Student: This site on a carboxymuconolactone decarboxylase-like domain-containing protein is largely helical and polar, with acids close to bases and only scattered hydrophobic side chains. How does an antibody grip a surface that water already suits so well?

The target is: MNKVEKFNDYRTRMNEKIMAADNKVIKRFFNLDTNAYQQGALNVKTKEMLGLACSMVLRCDDCVKYHLGKCQECGVTDEEVYEVFAIANLIGGSIVIPHFRRAVEYWEELKIS

The starting antibody Fv is: VH: QVQLVESGGGVVQPGRSLRLSCAASGFTFSSYSMHWVRQAPGKGLEWVAVIEHERGMKYYADSVKGRFTISRDNSKNTLYLQMNSLRAEDTAVYYCARAEGPGGPGFRYLDIWGQGTMVTVSS VL: DIQMTQSPSTLSASVGDRVTITCRASQSIYLRLAWYQQKPGKAPKLLIYKASTLQSGVPLRFSGSGSGTEFTLTISSLQPDDFATYYCQQRSYPQTFGQGTKVEIK

Here is the predicted structure of the unmutated complex.
Amino acid sequence: MNKVEKFNDYRTRMNEKIMAADNKVIKRFFNLDTNAYQQGALNVKTKEMLGLACSMVLRCDDCVKYHLGKCQECGVTDEEVYEVFAIANLIGGSIVIPHFRRAVEYWEELKIS
Amino acid sequence: QVQLVESGGGVVQPGRSLRLSCAASGFTFSSYSMHWVRQAPGKGLEWVAVIEHERGMKYYADSVKGRFTISRDNSKNTLYLQMNSLRAEDTAVYYCARAEGPGGPGFRYLDIWGQGTMVTVSS
Amino acid sequence: DIQMTQSPSTLSASVGDRVTITCRASQSIYLRLAWYQQKPGKAPKLLIYKASTLQSGVPLRFSGSGSGTEFTLTISSLQPDDFATYYCQQRSYPQTFGQGTKVEIK
């Protein structure tokens, strides 16, 4: 499996286990996440780019992979995604750079998936 | 073995509602994102909606947004499309389709299709 | 939204002919394109995904090529079973199909 397939498989299998715990608080949190990213005053594309920027500043590689996938689905271009990366790198400083490199690798893999 | 079967089509008047069902078998339904695609008589394919695997995100074509609701019941292996405020231009064969590959993003290639159910909206 | 434009709209061919169908996207979709075959009264069938990868069970006479904005479906030697309508599809939200290419017997 390529990097995209491996990540999606892992995330699906672990989310299934998480939801199977049948915990009310966990279920509500996942529902809030779903609702936050739906079309509202901002379109889905914009919301996913916001999620990507925040995830990079927080240096959560799996969050970055998830939002890159969503950005690709929404037709975010190379030019657009690099502007998001630039803002996140500026805000977070040089410690973002290793996460930025991994993001670039994953973005290139998405293009051929 | 892998199969999708749509039902619930029929003839309805404009402004009325209809609910379509799609029964899935032969695969782990809860692991796959599911789509509705429609085809007006003599016309091409038009994507309608997707629901990501399990209780994931829902996305709609602009032509149906606010009127149609996609949903699923993983315990029944069934996909639904609630169609409200129907219009003549909603007349089409409605196909249920499976996104290729378990897990992952909802917007994928559509590897398994049902045979469709006809919806006719006329006065 | 990404518009998909197929050419030609209709094509007449004989068994054994090499058939080429073109699909153009209004912006780059990289390799993220599929081809579907549909026969009258039947559901569409996935032929090719990721621009050039054949779906399992699809005859080797079918091939896909292209990247970015220009894509081609080729049938190297047309068979009686290949008379159908072919659709390209880009997979980004909102997913869009080409208008279709009907391949008819000459």

Tutor: Its contacts must repay the cost of displacing that water. Every structure and binding effect here is predicted by computation, not measured. Numbering runs sequentially along each chain, without an antibody scheme.

Initially, heavy Glu52 and Tyr59 hold target Lys70, heavy Phe107 rests against target Glu73, and light Tyr30 hydrogen-bonds to target Asp78. This design is our baseline until another beats it.

Student: What does heavy Gly104Thr, in CDR-H3, do?

Tutor: Computed binding holds level. Glycine grazes target Asn8 and Thr12, while threonine finds no lasting partner. The heavy Gly103 backbone gains a hydrogen bond to target Thr12, but light Leu31 leaves target Ile112.

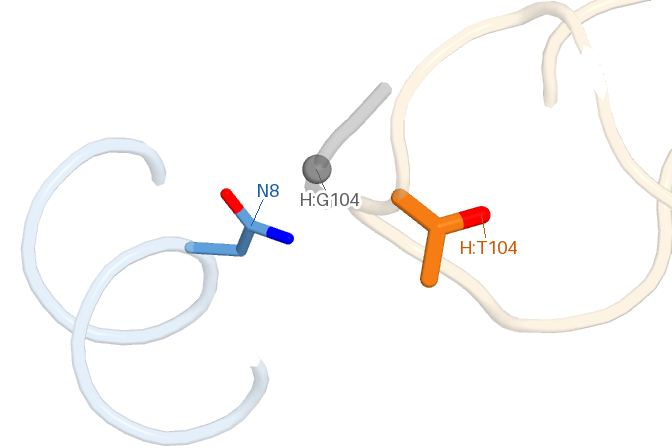
Heavy Gly104Thr near target Asn8, with the old side chain gray, the new one orange and target residues blue. Dashes in these pictures mark polar contacts in a single prediction; the discussion ignores those that don't recur across predictions.

Student: And the smaller heavy Gly104Ser?

Tutor: It ties by the score. The same backbone bond appears and heavy Pro105 settles against target Asn8, but serine itself engages nothing. Both hydroxyl side chains may be too short, and the baseline stands.

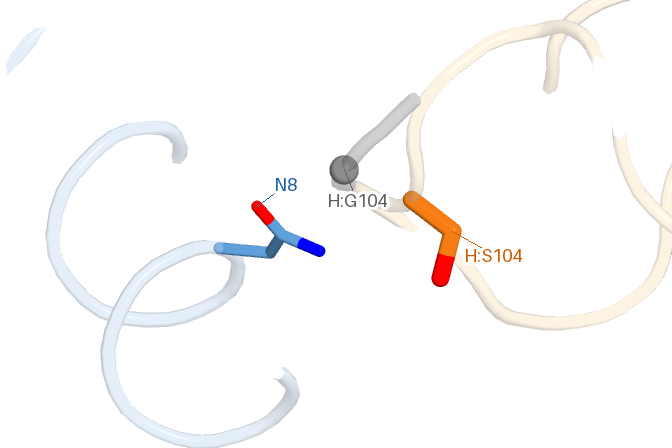
Heavy Gly104Ser near target Asn8.

Student: What about light Ser92Asn with light Tyr93Lys, in CDR-L3?

Tutor: The pair is predicted to destabilize the complex and is dropped. Serine's hydrogen bond to the target Gln72 backbone disappears. Lysine lies against target Glu73 without the backbone-to-backbone bond that tyrosine makes there. The antibody also shifts, separating heavy Tyr59 from target Lys70. This round cannot divide the blame.

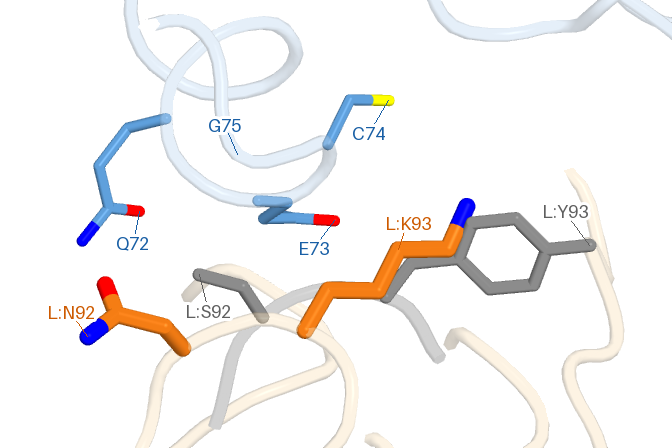
Light Ser92Asn and Tyr93Lys with target Gln72, Glu73, Cys74 and Gly75.

Student: How does heavy Gly106Lys fare in CDR-H3?

Tutor: Computed binding barely moves, so glycine stays. Where glycine only brushes target Glu73, lysine adds a salt bridge and a backbone hydrogen bond. But it also approaches the positive target Lys70, and the antibody shifts, losing hydrogen bonds to target Lys70, Gln72 and Asp78. Gains and losses plausibly cancel.

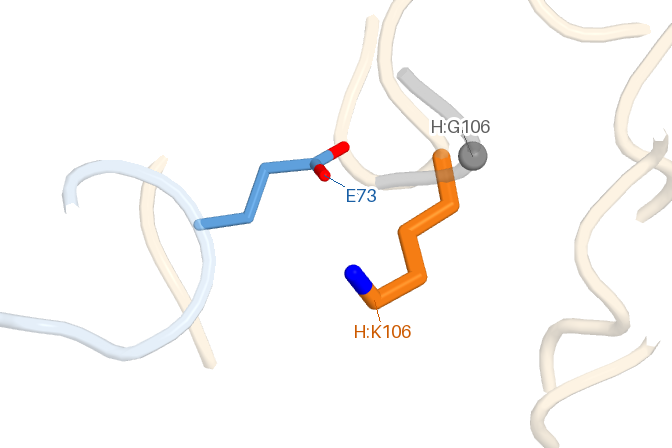
Heavy Gly106Lys beside target Glu73.

Student: Suppose heavy Gly104Ser accompanies light Ser92Asn?

Tutor: The score calls it even, and neither is kept. Heavy Ser104 again has no partner, while light Asn92 trades the bond to target Gln72 for contact with target Glu73. Asparagine seems tolerable, which casts suspicion on light Tyr93Lys in the earlier pair, though that mutation is never tested alone.

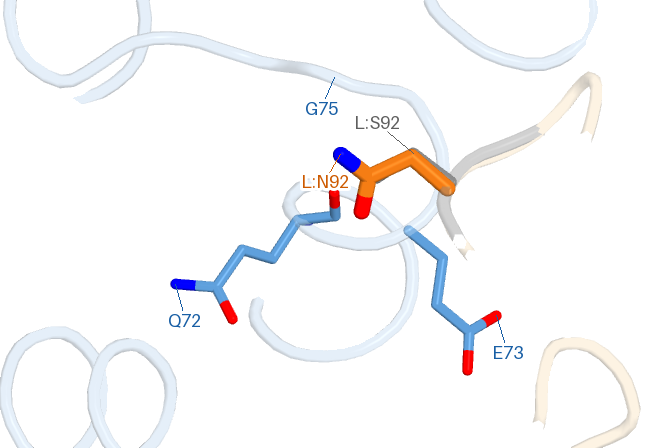
Light Ser92Asn with target Gln72, Glu73 and Gly75.

Student: What follows from heavy Glu54Ala, in CDR-H2?

Tutor: Predicted stability is essentially unchanged. Glutamate only skims target Glu16 and alanine makes no steady contact, so there seems little to lose or gain.

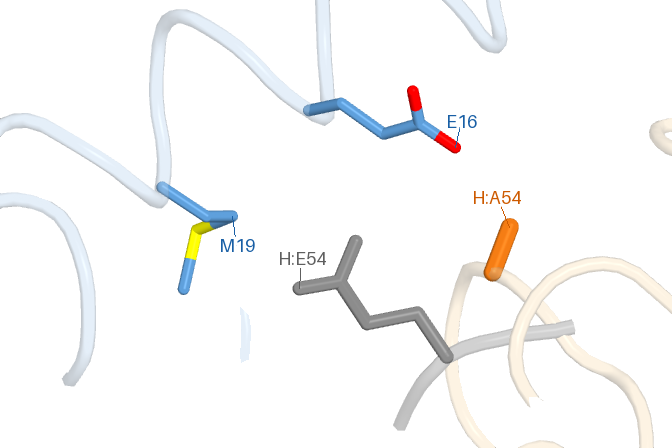
Heavy Glu54Ala near target Glu16 and Met19.

Student: And heavy Ser30Asn, in CDR-H1?

Tutor: It is neutral by the score, since neither residue, it appears, reliably reaches the target. The baseline is still the starting design.

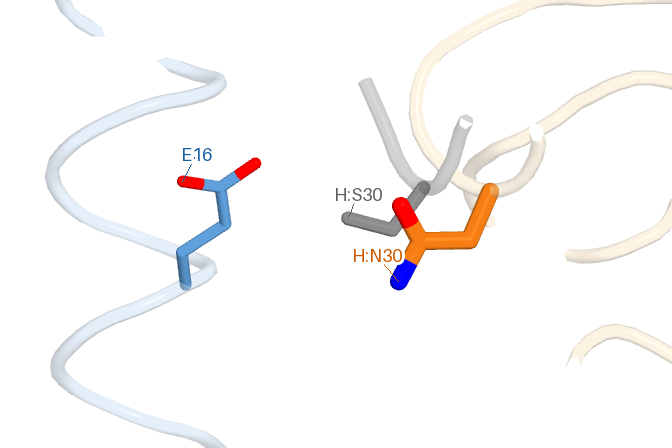
Heavy Ser30Asn near target Glu16.

Student: What happens with heavy Gly104Gln?

Tutor: Computed binding goes up, making this the baseline. In place of glycine's glancing contacts, glutamine lies against target Glu5 and hydrogen-bonds to its backbone and to target Asn8. Heavy Arg108 also gains a salt bridge to target Glu5. The neighboring heavy Gly103 and Pro105 contacts form too, but they bring no benefit with serine. The likely difference is reach: glutamine carries a hydrogen-bond donor and acceptor out to the target helix.

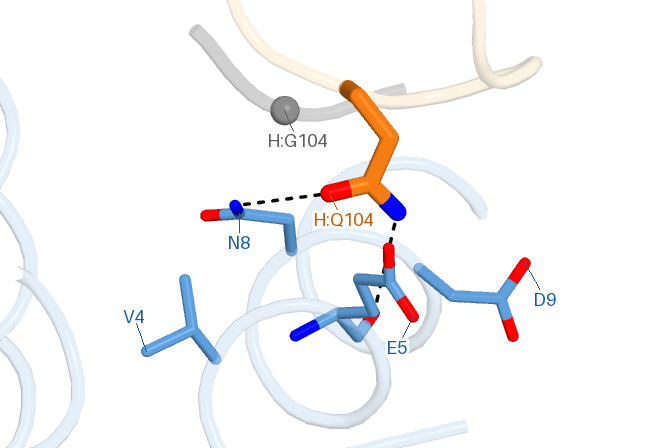
Heavy Gly104Gln with target Val4, Glu5, Asn8 and Asp9.

Student: On that baseline, what does heavy Gly106Ser do?

Tutor: It makes no real difference to computed binding and is left out. A faint touch on target Glu73 becomes hydrogen bonds from the backbones of heavy Ser106 and Phe107. Such bonds may merely replace those with water.

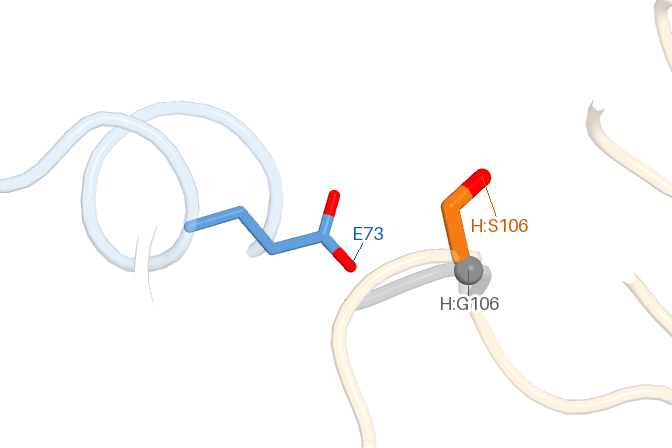
Heavy Gly106Ser beside target Glu73.

Student: And light Ser92Gly?

Tutor: It is superior by the score and joins the baseline. Serine's bond to the target Gln72 backbone goes, and glycine hardly meets target Glu73. Elsewhere, light Lys50 gains a hydrogen bond to the target Ile112 backbone. Glycine may let the loop sit more comfortably, but the contacts don't clearly explain the gain.

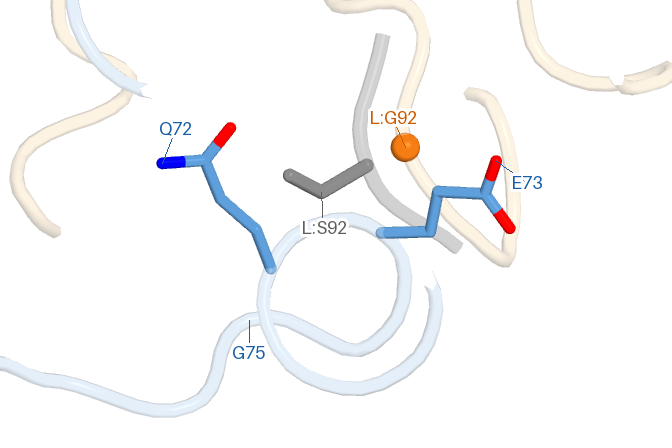
Light Ser92Gly with target Gln72, Glu73 and Gly75.

Student: What about heavy Tyr59His, in CDR-H2?

Tutor: Computed binding goes down, so tyrosine remains. It hydrogen-bonds to target Lys70, whereas histidine holds on to nothing. The shorter side chain probably cannot reach where tyrosine puts its hydroxyl.

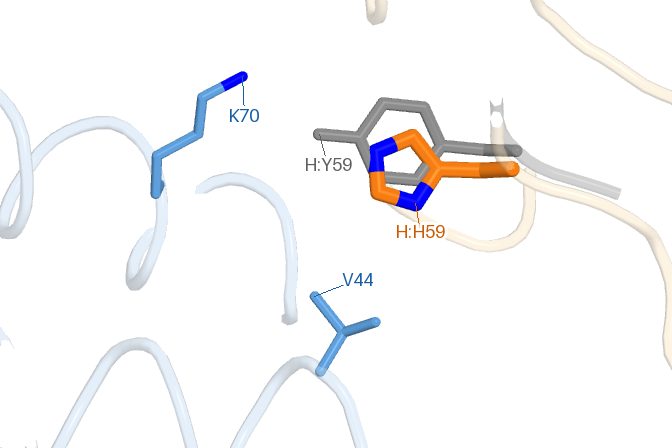
Heavy Tyr59His with target Val44 and Lys70.

Student: How does heavy Pro105Arg, in CDR-H3, turn out?

Tutor: It is inferior by the score and is discarded. Proline rests on target Asn8. Arginine instead stretches along target Tyr66, Gly69, Lys70 and Glu73, bonding to the Tyr66 backbone and forming a salt bridge with Glu73. Yet its charge sits near target Lys70, and light Tyr30 loses contact with target Gln72. Repulsion and the loss of proline's rigidity may outweigh the new contacts.

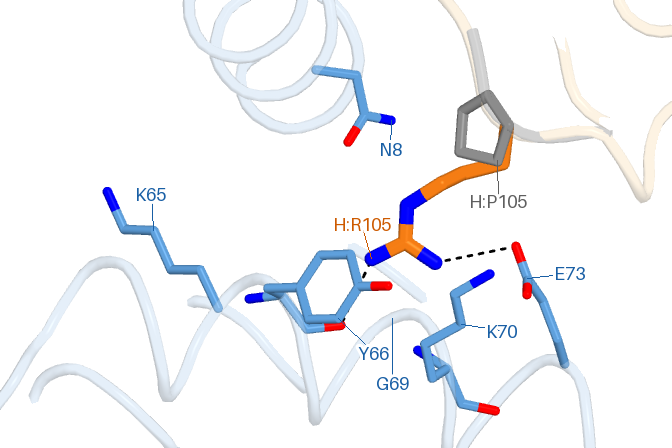
Heavy Pro105Arg with target Asn8, Lys65, Tyr66, Gly69, Lys70 and Glu73.

Student: What about heavy Glu54Gln together with heavy Arg55Leu, in CDR-H2?

Tutor: They are predicted to stabilize the complex, and both enter the baseline. Going into this round, heavy Glu54 has a salt bridge with target Arg11 and a hydrogen bond to target Asn15. Glutamine gives up the bridge, keeps the hydrogen bond, and nestles against target Thr12, bonding to its backbone. Heavy Arg55 pairs with target Asp33 but lies near the like charge of target Arg11, while leucine covers target Phe30. Hydrophobic contact and relief from repulsion may be worth more than those bridges, though neither mutation can be credited alone.

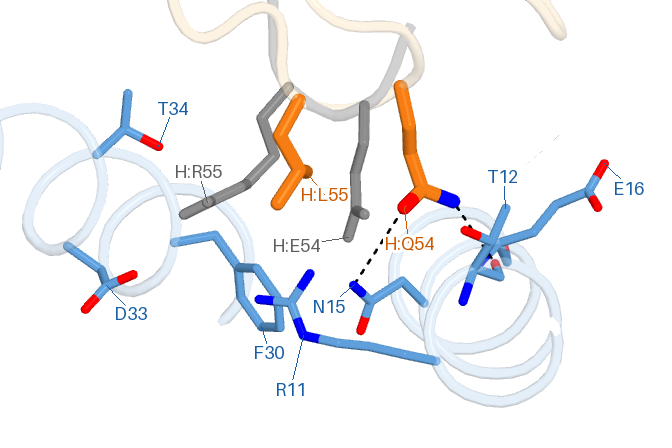
Heavy Glu54Gln and Arg55Leu with target Arg11, Thr12, Asn15, Glu16, Phe30, Asp33 and Thr34.

Student: And heavy Leu55Arg with heavy Gln104Gly?

Tutor: Computed binding goes down sharply. Arginine abandons target Phe30 and just grazes target Asn31. Glycine makes a backbone bond to target Thr12 in place of heavy Gly103's, but glutamine's bonds to target Glu5 and Asn8 vanish, as does the heavy Arg108 salt bridge. This fits the earlier benefit of heavy Gln104 without isolating leucine's share. The baseline stays.

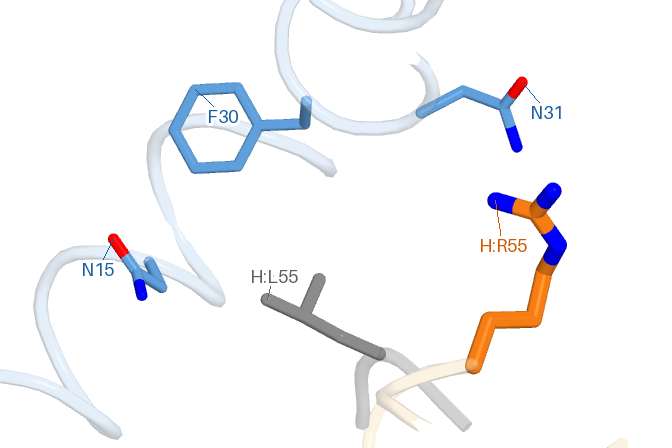
Heavy Leu55Arg with target Asn15, Phe30 and Asn31.

Student: Which design is best overall?

Tutor: The one with heavy Glu54Gln, Arg55Leu and Gly104Gln plus light Ser92Gly. It is far superior to the start by the score, and its interface is predicted with confidence.

Its sequence is: VH: QVQLVESGGGVVQPGRSLRLSCAASGFTFSSYSMHWVRQAPGKGLEWVAVIEHQLGMKYYADSVKGRFTISRDNSKNTLYLQMNSLRAEDTAVYYCARAEGPGQPGFRYLDIWGQGTMVTVSS VL: DIQMTQSPSTLSASVGDRVTITCRASQSIYLRLAWYQQKPGKAPKLLIYKASTLQSGVPLRFSGSGSGTEFTLTISSLQPDDFATYYCQQRGYPQTFGQGTKVEIK

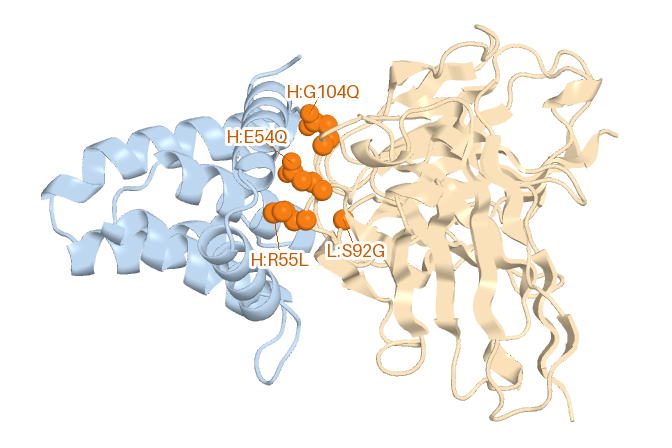
The whole final complex, with the target pale blue, the antibody pale orange and side chains that differ from the start as orange spheres.

Student: So what does this target want?

Tutor: The predictions favor a long, neutral amide at heavy 104 for target Glu5 and Asn8, tyrosine at heavy 59 for target Lys70, and proline at heavy 105 against target Asn8. As a pair, they favor an amide at heavy 54 for target Thr12 and Asn15 and a hydrophobic residue at heavy 55 for target Phe30. In the light chain they prefer glycine at 92 and, less certainly, tyrosine at 93.

They argue against shortening heavy Tyr59 and against reaching for target Glu73 with a new positive charge, which also ends up beside target Lys70 and brings no predicted gain.